Biochemist: The target is a CULT domain-containing protein from Alphaproteobacteria.

Target sequence: MLQTVGETETDIENATDDGIYCKACGEMVTRSRWRLSMDGHEHVVFNPAGVVFRILCFREAPGIAERGLPSAEFSWFKGYQWSIALCRGCGAHMGWRYMGESEPPIFFGLIKGTLTSSPGGAPGGAPGGKPKSDGRGGS

Starting minibinder: NSAEEEEFIAALKEYMPAATPEMLEAARKMFAVISEDDRRELIRLLEAKAEPQEVLELLSSIYERLGKNPKIKRFVVKFQAYMFQ

Predicted starting complex, target first:
Amino acid sequence: MLQTVGETETDIENATDDGIYCKACGEMVTRSRWRLSMDGHEHVVFNPAGVVFRILCFREAPGIAERGLPSAEFSWFKGYQWSIALCRGCGAHMGWRYMGESEPPIFFGLIKGTLTSSPGGAPGGAPGGKPKSDGRGGS
Amino acid sequence: NSAEEEEFIAALKEYMPAATPEMLEAARKMFAVISEDDRRELIRLLEAKAEPQEVLELLSSIYERLGKNPKIKRFVVKFQAYMFQ
């Protein structure tokens, strides 16, 4: 049995960036350390229109703004309702927030193509399915 | 009135071409209970091809103002699944 002794070097070295960012705007939306396995680390799912999503699961995603009402319609995770997960910085559709009565009671399913591990984000949005910022022109 | 409801359903079918009969029925039930001002604004947004988030904001506002009426909720849940699932 081994224990870490005292304050670890990780407290001082918190500059190790495990941040995960919105590819479109660079908002930090989650972290690698919050990655979660839901009977798998990556899920390939289809919506009713046949659009493919590759979903990574996280227990926390503070850069996400939740929208809409809880819904069971077409939920890909049995026993979970979902609401819309948008990037808090730019409003891009990044996936869904799931809530249920099982463990974990809450998690985030984020679309892999909307995420980057590069700080400051990459230009442009990733194609693939219907991720949408509000992109609305005019007034 | 039935002409305004027909205009609404036609606009909705253009906005959501794959809408199911169940979704259209939920839409009719919602339309029957909302105010004339809300009916006109909803039609205007649909005909203008407003972004789905803008339509969802109006629907959510109507839902809150009408005491969280279940006919409105039923449509909103289907709308958001169509647009964001």
């Amino acid at each position: 049995m081994l224990q870490t002794v005292g304050e670890t070097e990780t407290d001082i070295e918190n500059a190790t960036d495990d941040g995960i960012y919105c590819k479109a705007c660079g908002e930090m939306v989650t972290r690698s350390r919050w990655r979660l396995s839901m009977d798998g680390h990556e899920h390939v799912v289809f919506n009713p229109a046949g659009v493919v999503f590759r979903i990574l699961c996280f227990r926390e995603a503070p850069g996400i703004a939740e929208r809409g009402l809880p819904s069971a319609e077409f939920s890909w995770f049995k026993g979970y309702q979902w609401s819309i997960a948008l990037c808090r910085g730019c409003g891009a559709h990044m996936g869904w927030r799931y809530m249920g009565e099982s463990e974990p009671p809450i998690f985030f399913g984020l679309i892999k193509g909307t995420l980057t591990s590069s700080p400051g984000g990459a230009p442009g949005g990733a194609p693939g399915g219907k991720p949408k910022s509000d992109g609305r022109g005019g007034s | 009135n039935s002409a305004e409801e027909e205009e609404f359903i036609a606009a909705l079918k253009e906005y959501m071409p794959a809408a199911t009969p169940e979704m259209l029925e939920a839409a009719r039930k919602m339309f029957a209970v909302i105010s004339e001002d809300d009916r006109r604004e909803l039609i205007r947004l649909l005909e203008a091809k407003a972004e789905p988030q803008e339509v969802l904001e109006l629907l959510s506002s109507i839902y809150e103002r009408l005491g969280k009426n279940p006919k409105i909720k039923r449509f909103v849940v289907k709308f958001q699944a169509y647009m964001f699932q």

Structural biologist: All structures and outcomes here are computed predictions, not laboratory measurements.

Biochemist: What does K73->L do in the binder?

Structural biologist: It is predicted to weaken binding. In helix 5, lysine only grazes target L69, while leucine rests against it, so the contacts don't explain the loss.

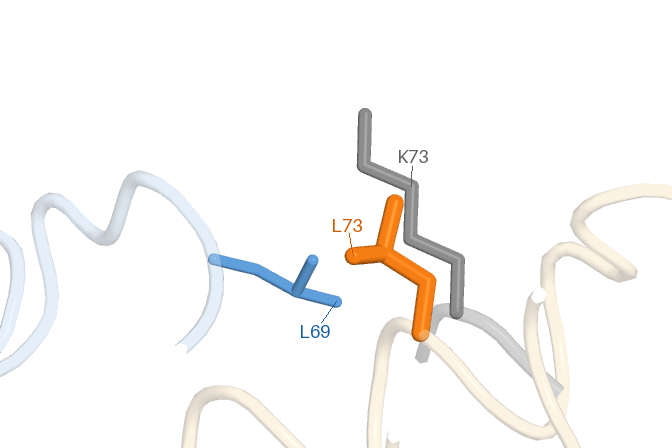
K73->L beside target L69, with the old side chain gray, the new one orange and the target blue. These views use one predicted model apiece and draw its polar contacts as dashes; the text follows the consensus of the predictions, so the two can differ.

Biochemist: What about Q53->R + Q80->W?

Structural biologist: Predicted binding weakens sharply. Binder Q53, in helix 4, originally touches target L86. Binder Q80, in helix 5, nestles among target G68, L69, W82 and I84 and hydrogen-bonds to the L69 backbone. The mutant cannot be placed reliably, and the pairing obscures which edit is responsible.

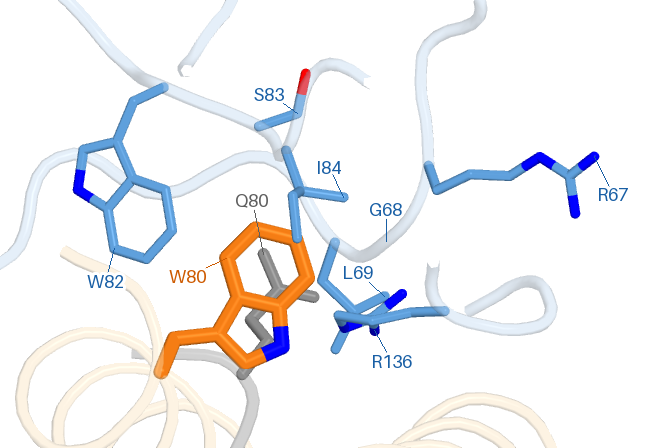
Q80->W with target residues including G68, L69, W82 and I84.

Biochemist: And Q80->Y + Q85->H?

Structural biologist: This pair is predicted to weaken binding. Tyrosine keeps target W82 and I84 but loses G68 and L69. At the binder's tail, histidine keeps a backbone hydrogen bond to target N47 but lacks glutamine's bonds to W96 and the F74 backbone. The binder shifts, trading other contacts too.

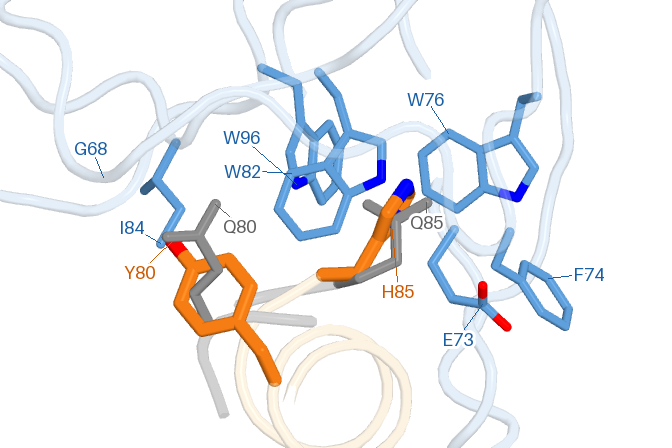
Q80->Y + Q85->H with target residues including F74, W76, W82 and W96.

Biochemist: How does Q53->Y + Q80->M fare?

Structural biologist: Predicted binding is about unchanged. Tyrosine loses target L86, while methionine keeps all of glutamine's neighbors without the hydrogen bond. That suggests a slender, neutral side chain matters more at 80 than the bond itself.

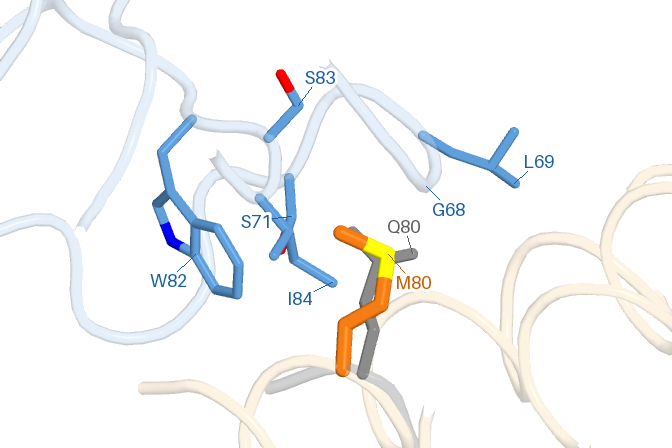
Q80->M with target G68, L69, W82 and I84.

Biochemist: What happens with E51->Y + M83->L?

Structural biologist: Binding is expected to stay much the same. The pose shifts, and binder loop position 51 swaps a faint contact with target D134 for a fuller one with K130. In helix 5, position 83 goes from no stable contact to brushing target K132.

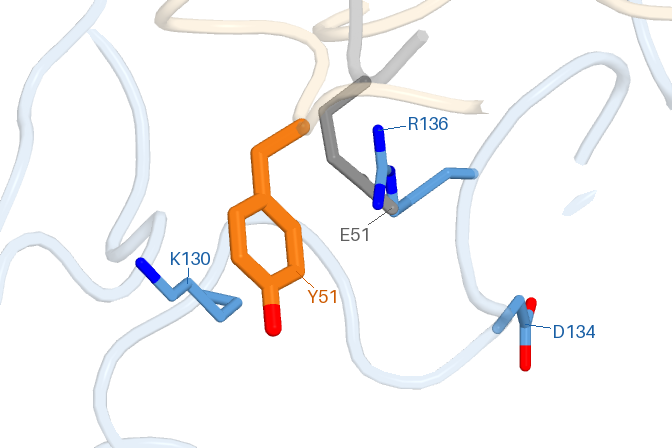
E51->Y with target K130, D134 and R136.

Biochemist: And L56->G?

Structural biologist: It is predicted to weaken binding. Leucine in helix 4 lies against target G68, and glycine loses that contact. Glycine's flexibility may also destabilize the helix.

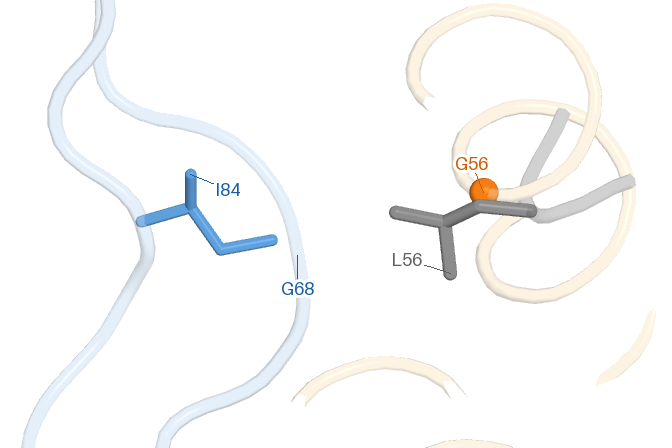
L56->G with target G68 and I84.

Biochemist: What does Q80->W do alone?

Structural biologist: It greatly weakens predicted binding, leaving no dependable pose. The bulky indole probably cannot fit where glutamine lies between target G68, L69, W82 and I84.

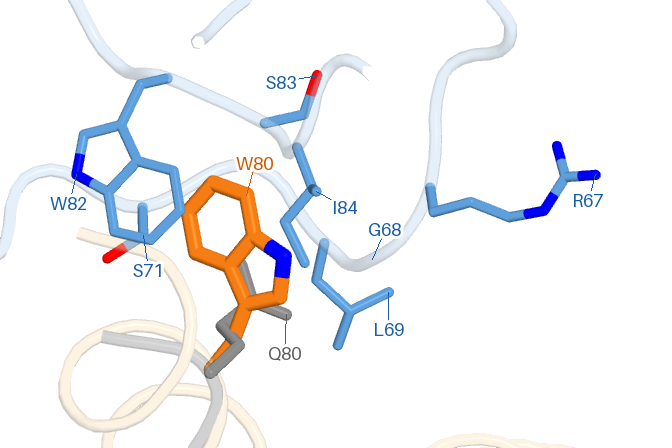
Q80->W overlaid on the earlier design's pose, with target G68, L69, W82 and I84.

Biochemist: How about S60->E + M83->H?

Structural biologist: This mutant is predicted to strengthen binding and becomes the best design so far. Serine in helix 4 has no lasting target contact, whereas glutamate forms a salt bridge with target R67 and a hydrogen bond to the G68 backbone. The pose shifts, and binder K73 settles against target L69. Neither residue at 83 engages the target steadily, so glutamate is the likelier cause, though no mutant isolates it.

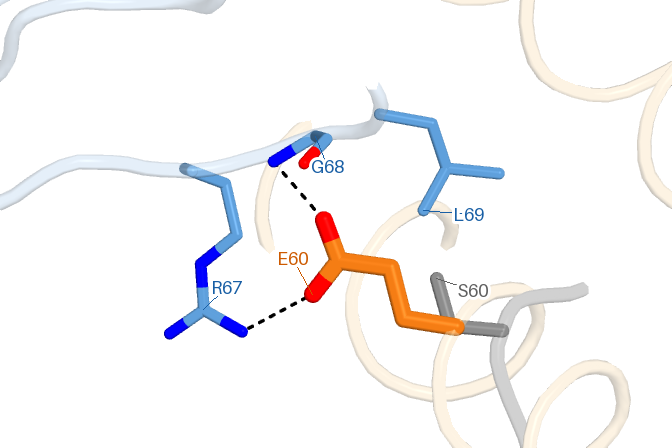
S60->E with target R67, G68 and L69.

Biochemist: From there, what about E60->Y + Q80->V?

Structural biologist: Predicted binding falls steeply, with no trustworthy pose. The edits remove both the charge that pairs with target R67 and the amide that bonds to the target L69 backbone. Either could matter.

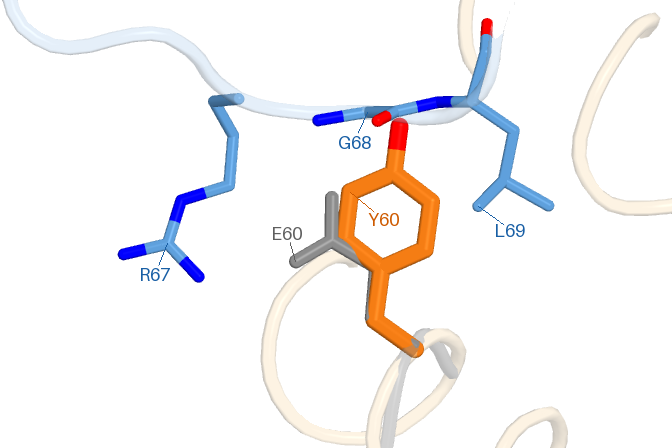
E60->Y overlaid on the earlier design's pose, with target R67, G68 and L69.

Biochemist: And Q80->R + A81->R?

Structural biologist: Together they are predicted to weaken binding severely, and the placement becomes uncertain. Both original helix 5 residues touch target W82, and the alanine also meets F74. Long, charged side chains plausibly suit this largely nonpolar patch poorly.

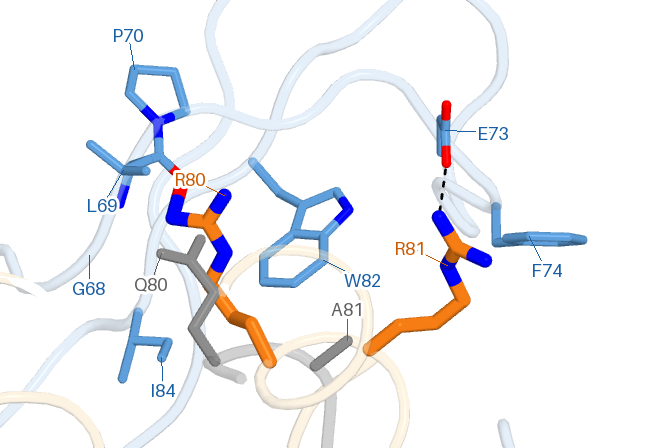
Q80->R + A81->R with target residues including L69, F74 and W82.

Biochemist: What comes of V76->I + F84->Y?

Structural biologist: Predicted binding holds about level. Isoleucine in helix 5 meets target L69 as valine does, and tyrosine in the tail keeps phenylalanine's contacts with target I84 and H93. A backbone bond to H93 goes, while the one to target W96 stays.

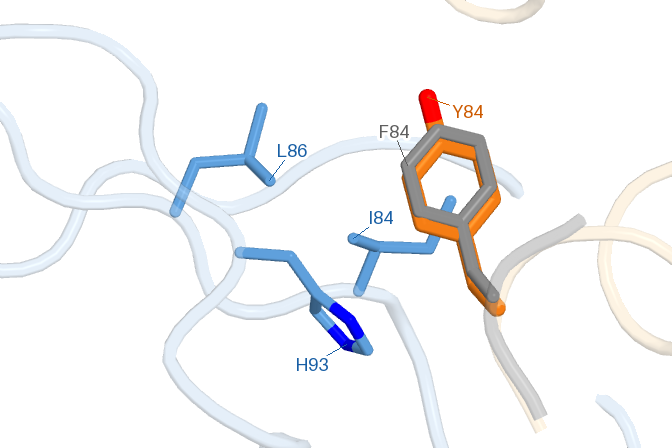
F84->Y with target I84, L86 and H93.

Biochemist: And L66->Q?

Structural biologist: It makes little difference to predicted binding. Neither residue at this helix 4 position stays in contact with the target.

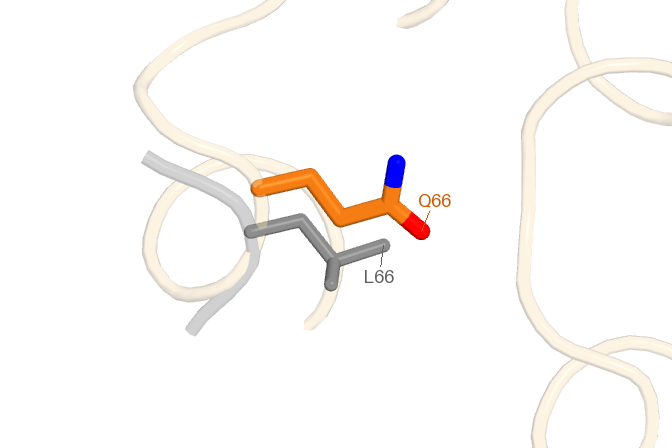
L66->Q, with no target residue close enough to draw.

Biochemist: What does Q53->M do?

Structural biologist: It is predicted to strengthen binding and joins the best design so far. Glutamine at this stage hydrogen-bonds to the backbone of target G91. Methionine instead lies against target R67, I84 and L86, and its flexible, nonpolar chain probably suits those hydrocarbon surfaces. Binder Q80 also regains packing against target L69, while binder F84 loses it with target H93.

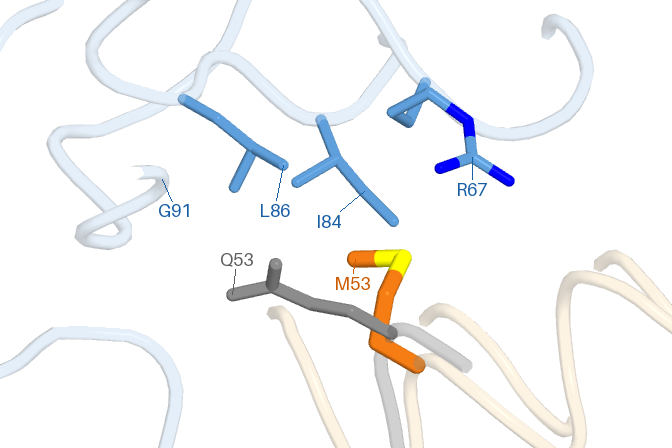
Q53->M with target R67, I84, L86 and G91.

Biochemist: How about L56->R + Q85->M?

Structural biologist: Modelled binding is roughly unchanged. Arginine meets target G68 more fully than leucine now does, but binder E57 and E60 lose their salt bridges to target R67. Methionine stays against target F74, W76 and W82 without glutamine's bonds to F74 and W96. Gains and losses may cancel.

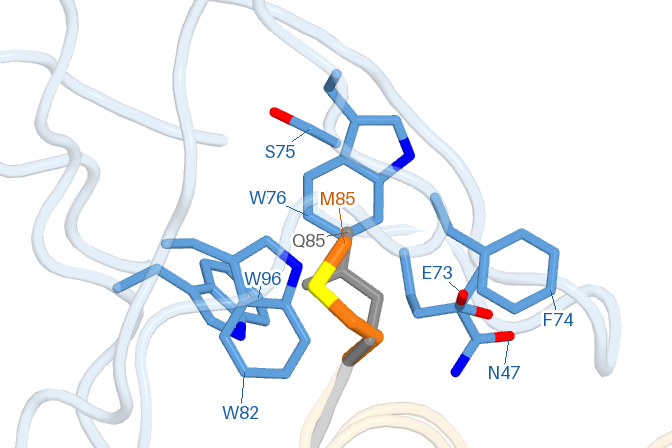
Q85->M with target N47, F74, W76, W82 and W96.

Biochemist: And Q85->W?

Structural biologist: Binding is predicted to be far weaker. Tryptophan still reaches target F74, W76 and W82, but the hydrogen bonds to N47 and W96 disappear. It may be too large to sit in this aromatic pocket as glutamine does.

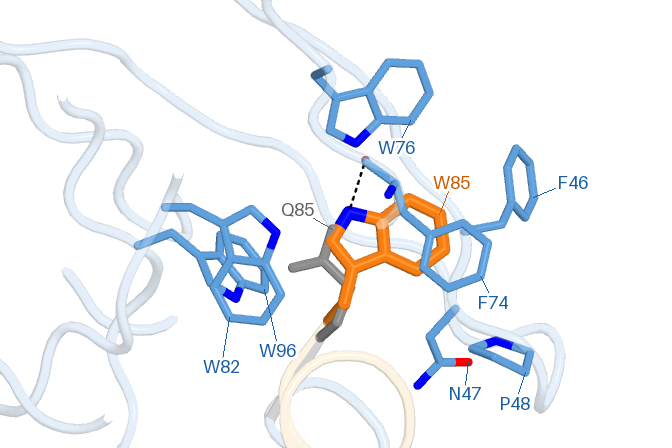
Q85->W with target N47, F74, W76, W82 and W96.

Biochemist: What about D37->E?

Structural biologist: Predicted binding hardly moves. This helix 3 position keeps its charge and has no persistent target contact either way.

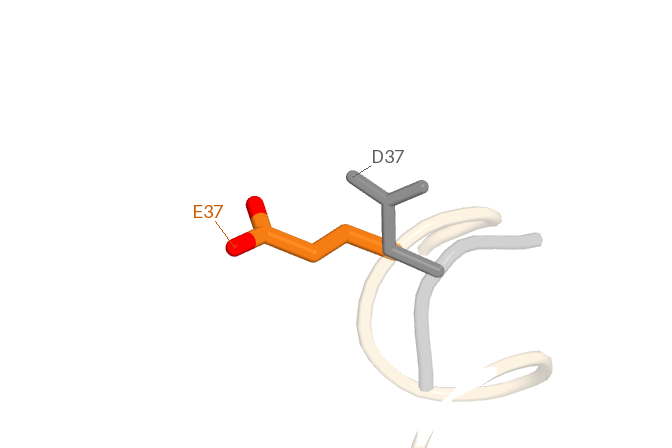
D37->E, with no target residue near enough to show.

Biochemist: How does Q80->Y fare alone?

Structural biologist: It is predicted to weaken binding greatly. Glutamine's fit against target G68, L69 and W82 gives way to an unresolved pose, again suggesting that a large ring is unwelcome.

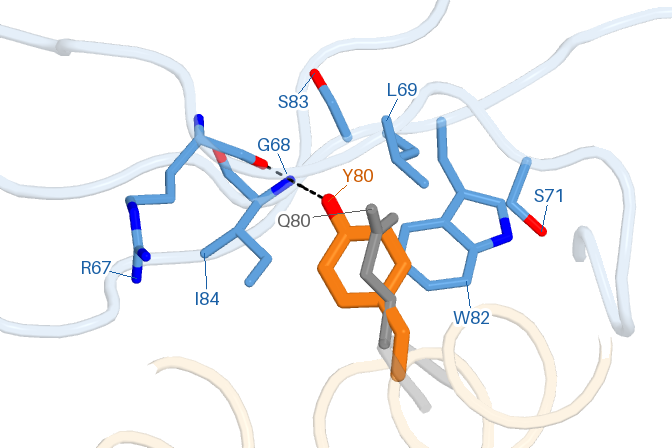
Q80->Y with target G68, L69, W82 and I84.

Biochemist: And A81->L?

Structural biologist: Predicted binding strengthens, so the edit is carried into the best design so far. Alanine touches target E73 and F74, whereas leucine reaches P48 and W82. The larger nonpolar side chain probably covers those rings better, although binder V77 loses touch with target E73.

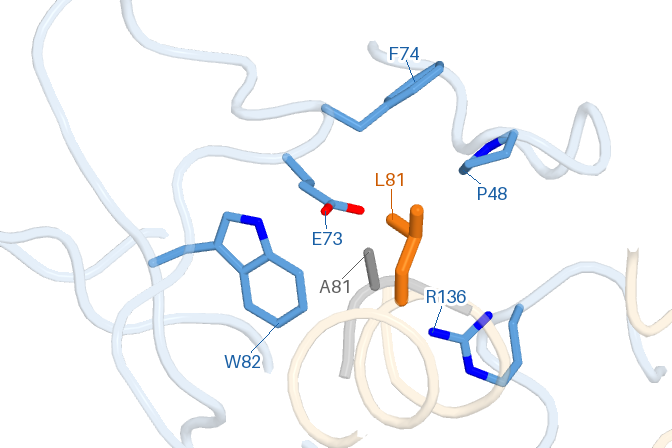
A81->L with target P48, E73, F74 and W82.

Biochemist: What happens with Y63->L + Q80->L?

Structural biologist: The pair is predicted to weaken binding markedly, and no reliable pose emerges. Binder Y63, in helix 4, and Q80 both lean on target L69 beforehand. Branched leucine may fit at 80 less well than methionine does, but losing the tyrosine could also contribute.

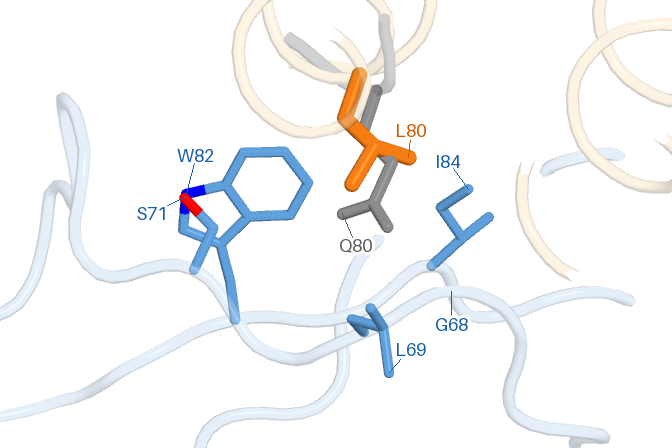
Q80->L with target G68, L69, W82 and I84.

Biochemist: Which design is best overall?

Structural biologist: The one carrying Q53->M + S60->E + A81->L + M83->H. It is predicted to bind far more strongly than the start, with a confidently modelled interface.

Its sequence: NSAEEEEFIAALKEYMPAATPEMLEAARKMFAVISEDDRRELIRLLEAKAEPMEVLELLESIYERLGKNPKIKRFVVKFQLYHFQ

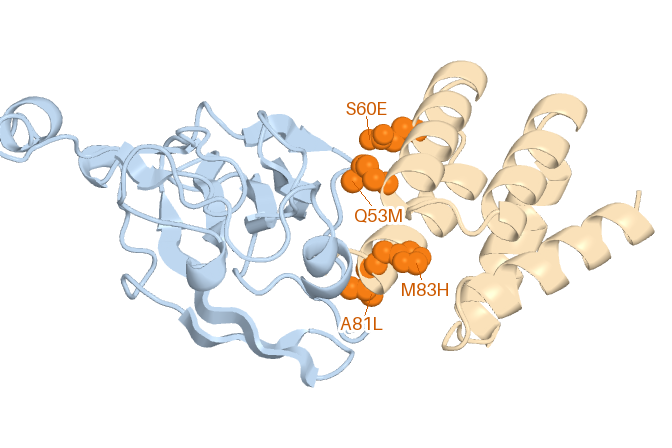
The final complex, with the target pale blue, the binder pale orange and side chains that differ from the start as orange spheres.

Biochemist: What does this target want from a binder?

Structural biologist: The predictions favor an interface built from helices 4 and 5 and the tail. On helix 4, they favor methionine at 53 against target R67 and L86, and glutamates at 57 and 60 paired with R67. Binder Y63, K73 and V76 surround target L69, and binder K78 pairs with target E73.

Binder position 80 appears to need a slender, neutral side chain, glutamine or perhaps methionine, while 81 benefits from leucine against target P48 and W82. In the tail, phenylalanine or tyrosine at 84 covers target I84, and glutamine at 85 fills the aromatic pocket, with methionine apparently tolerated.

The predictions disfavor large rings at binder position 80, tryptophan at 85, glycine at 56 and leucine at 73. Branched residues at 80 and arginine at 80 or 81 also look risky, though that evidence comes only from paired edits.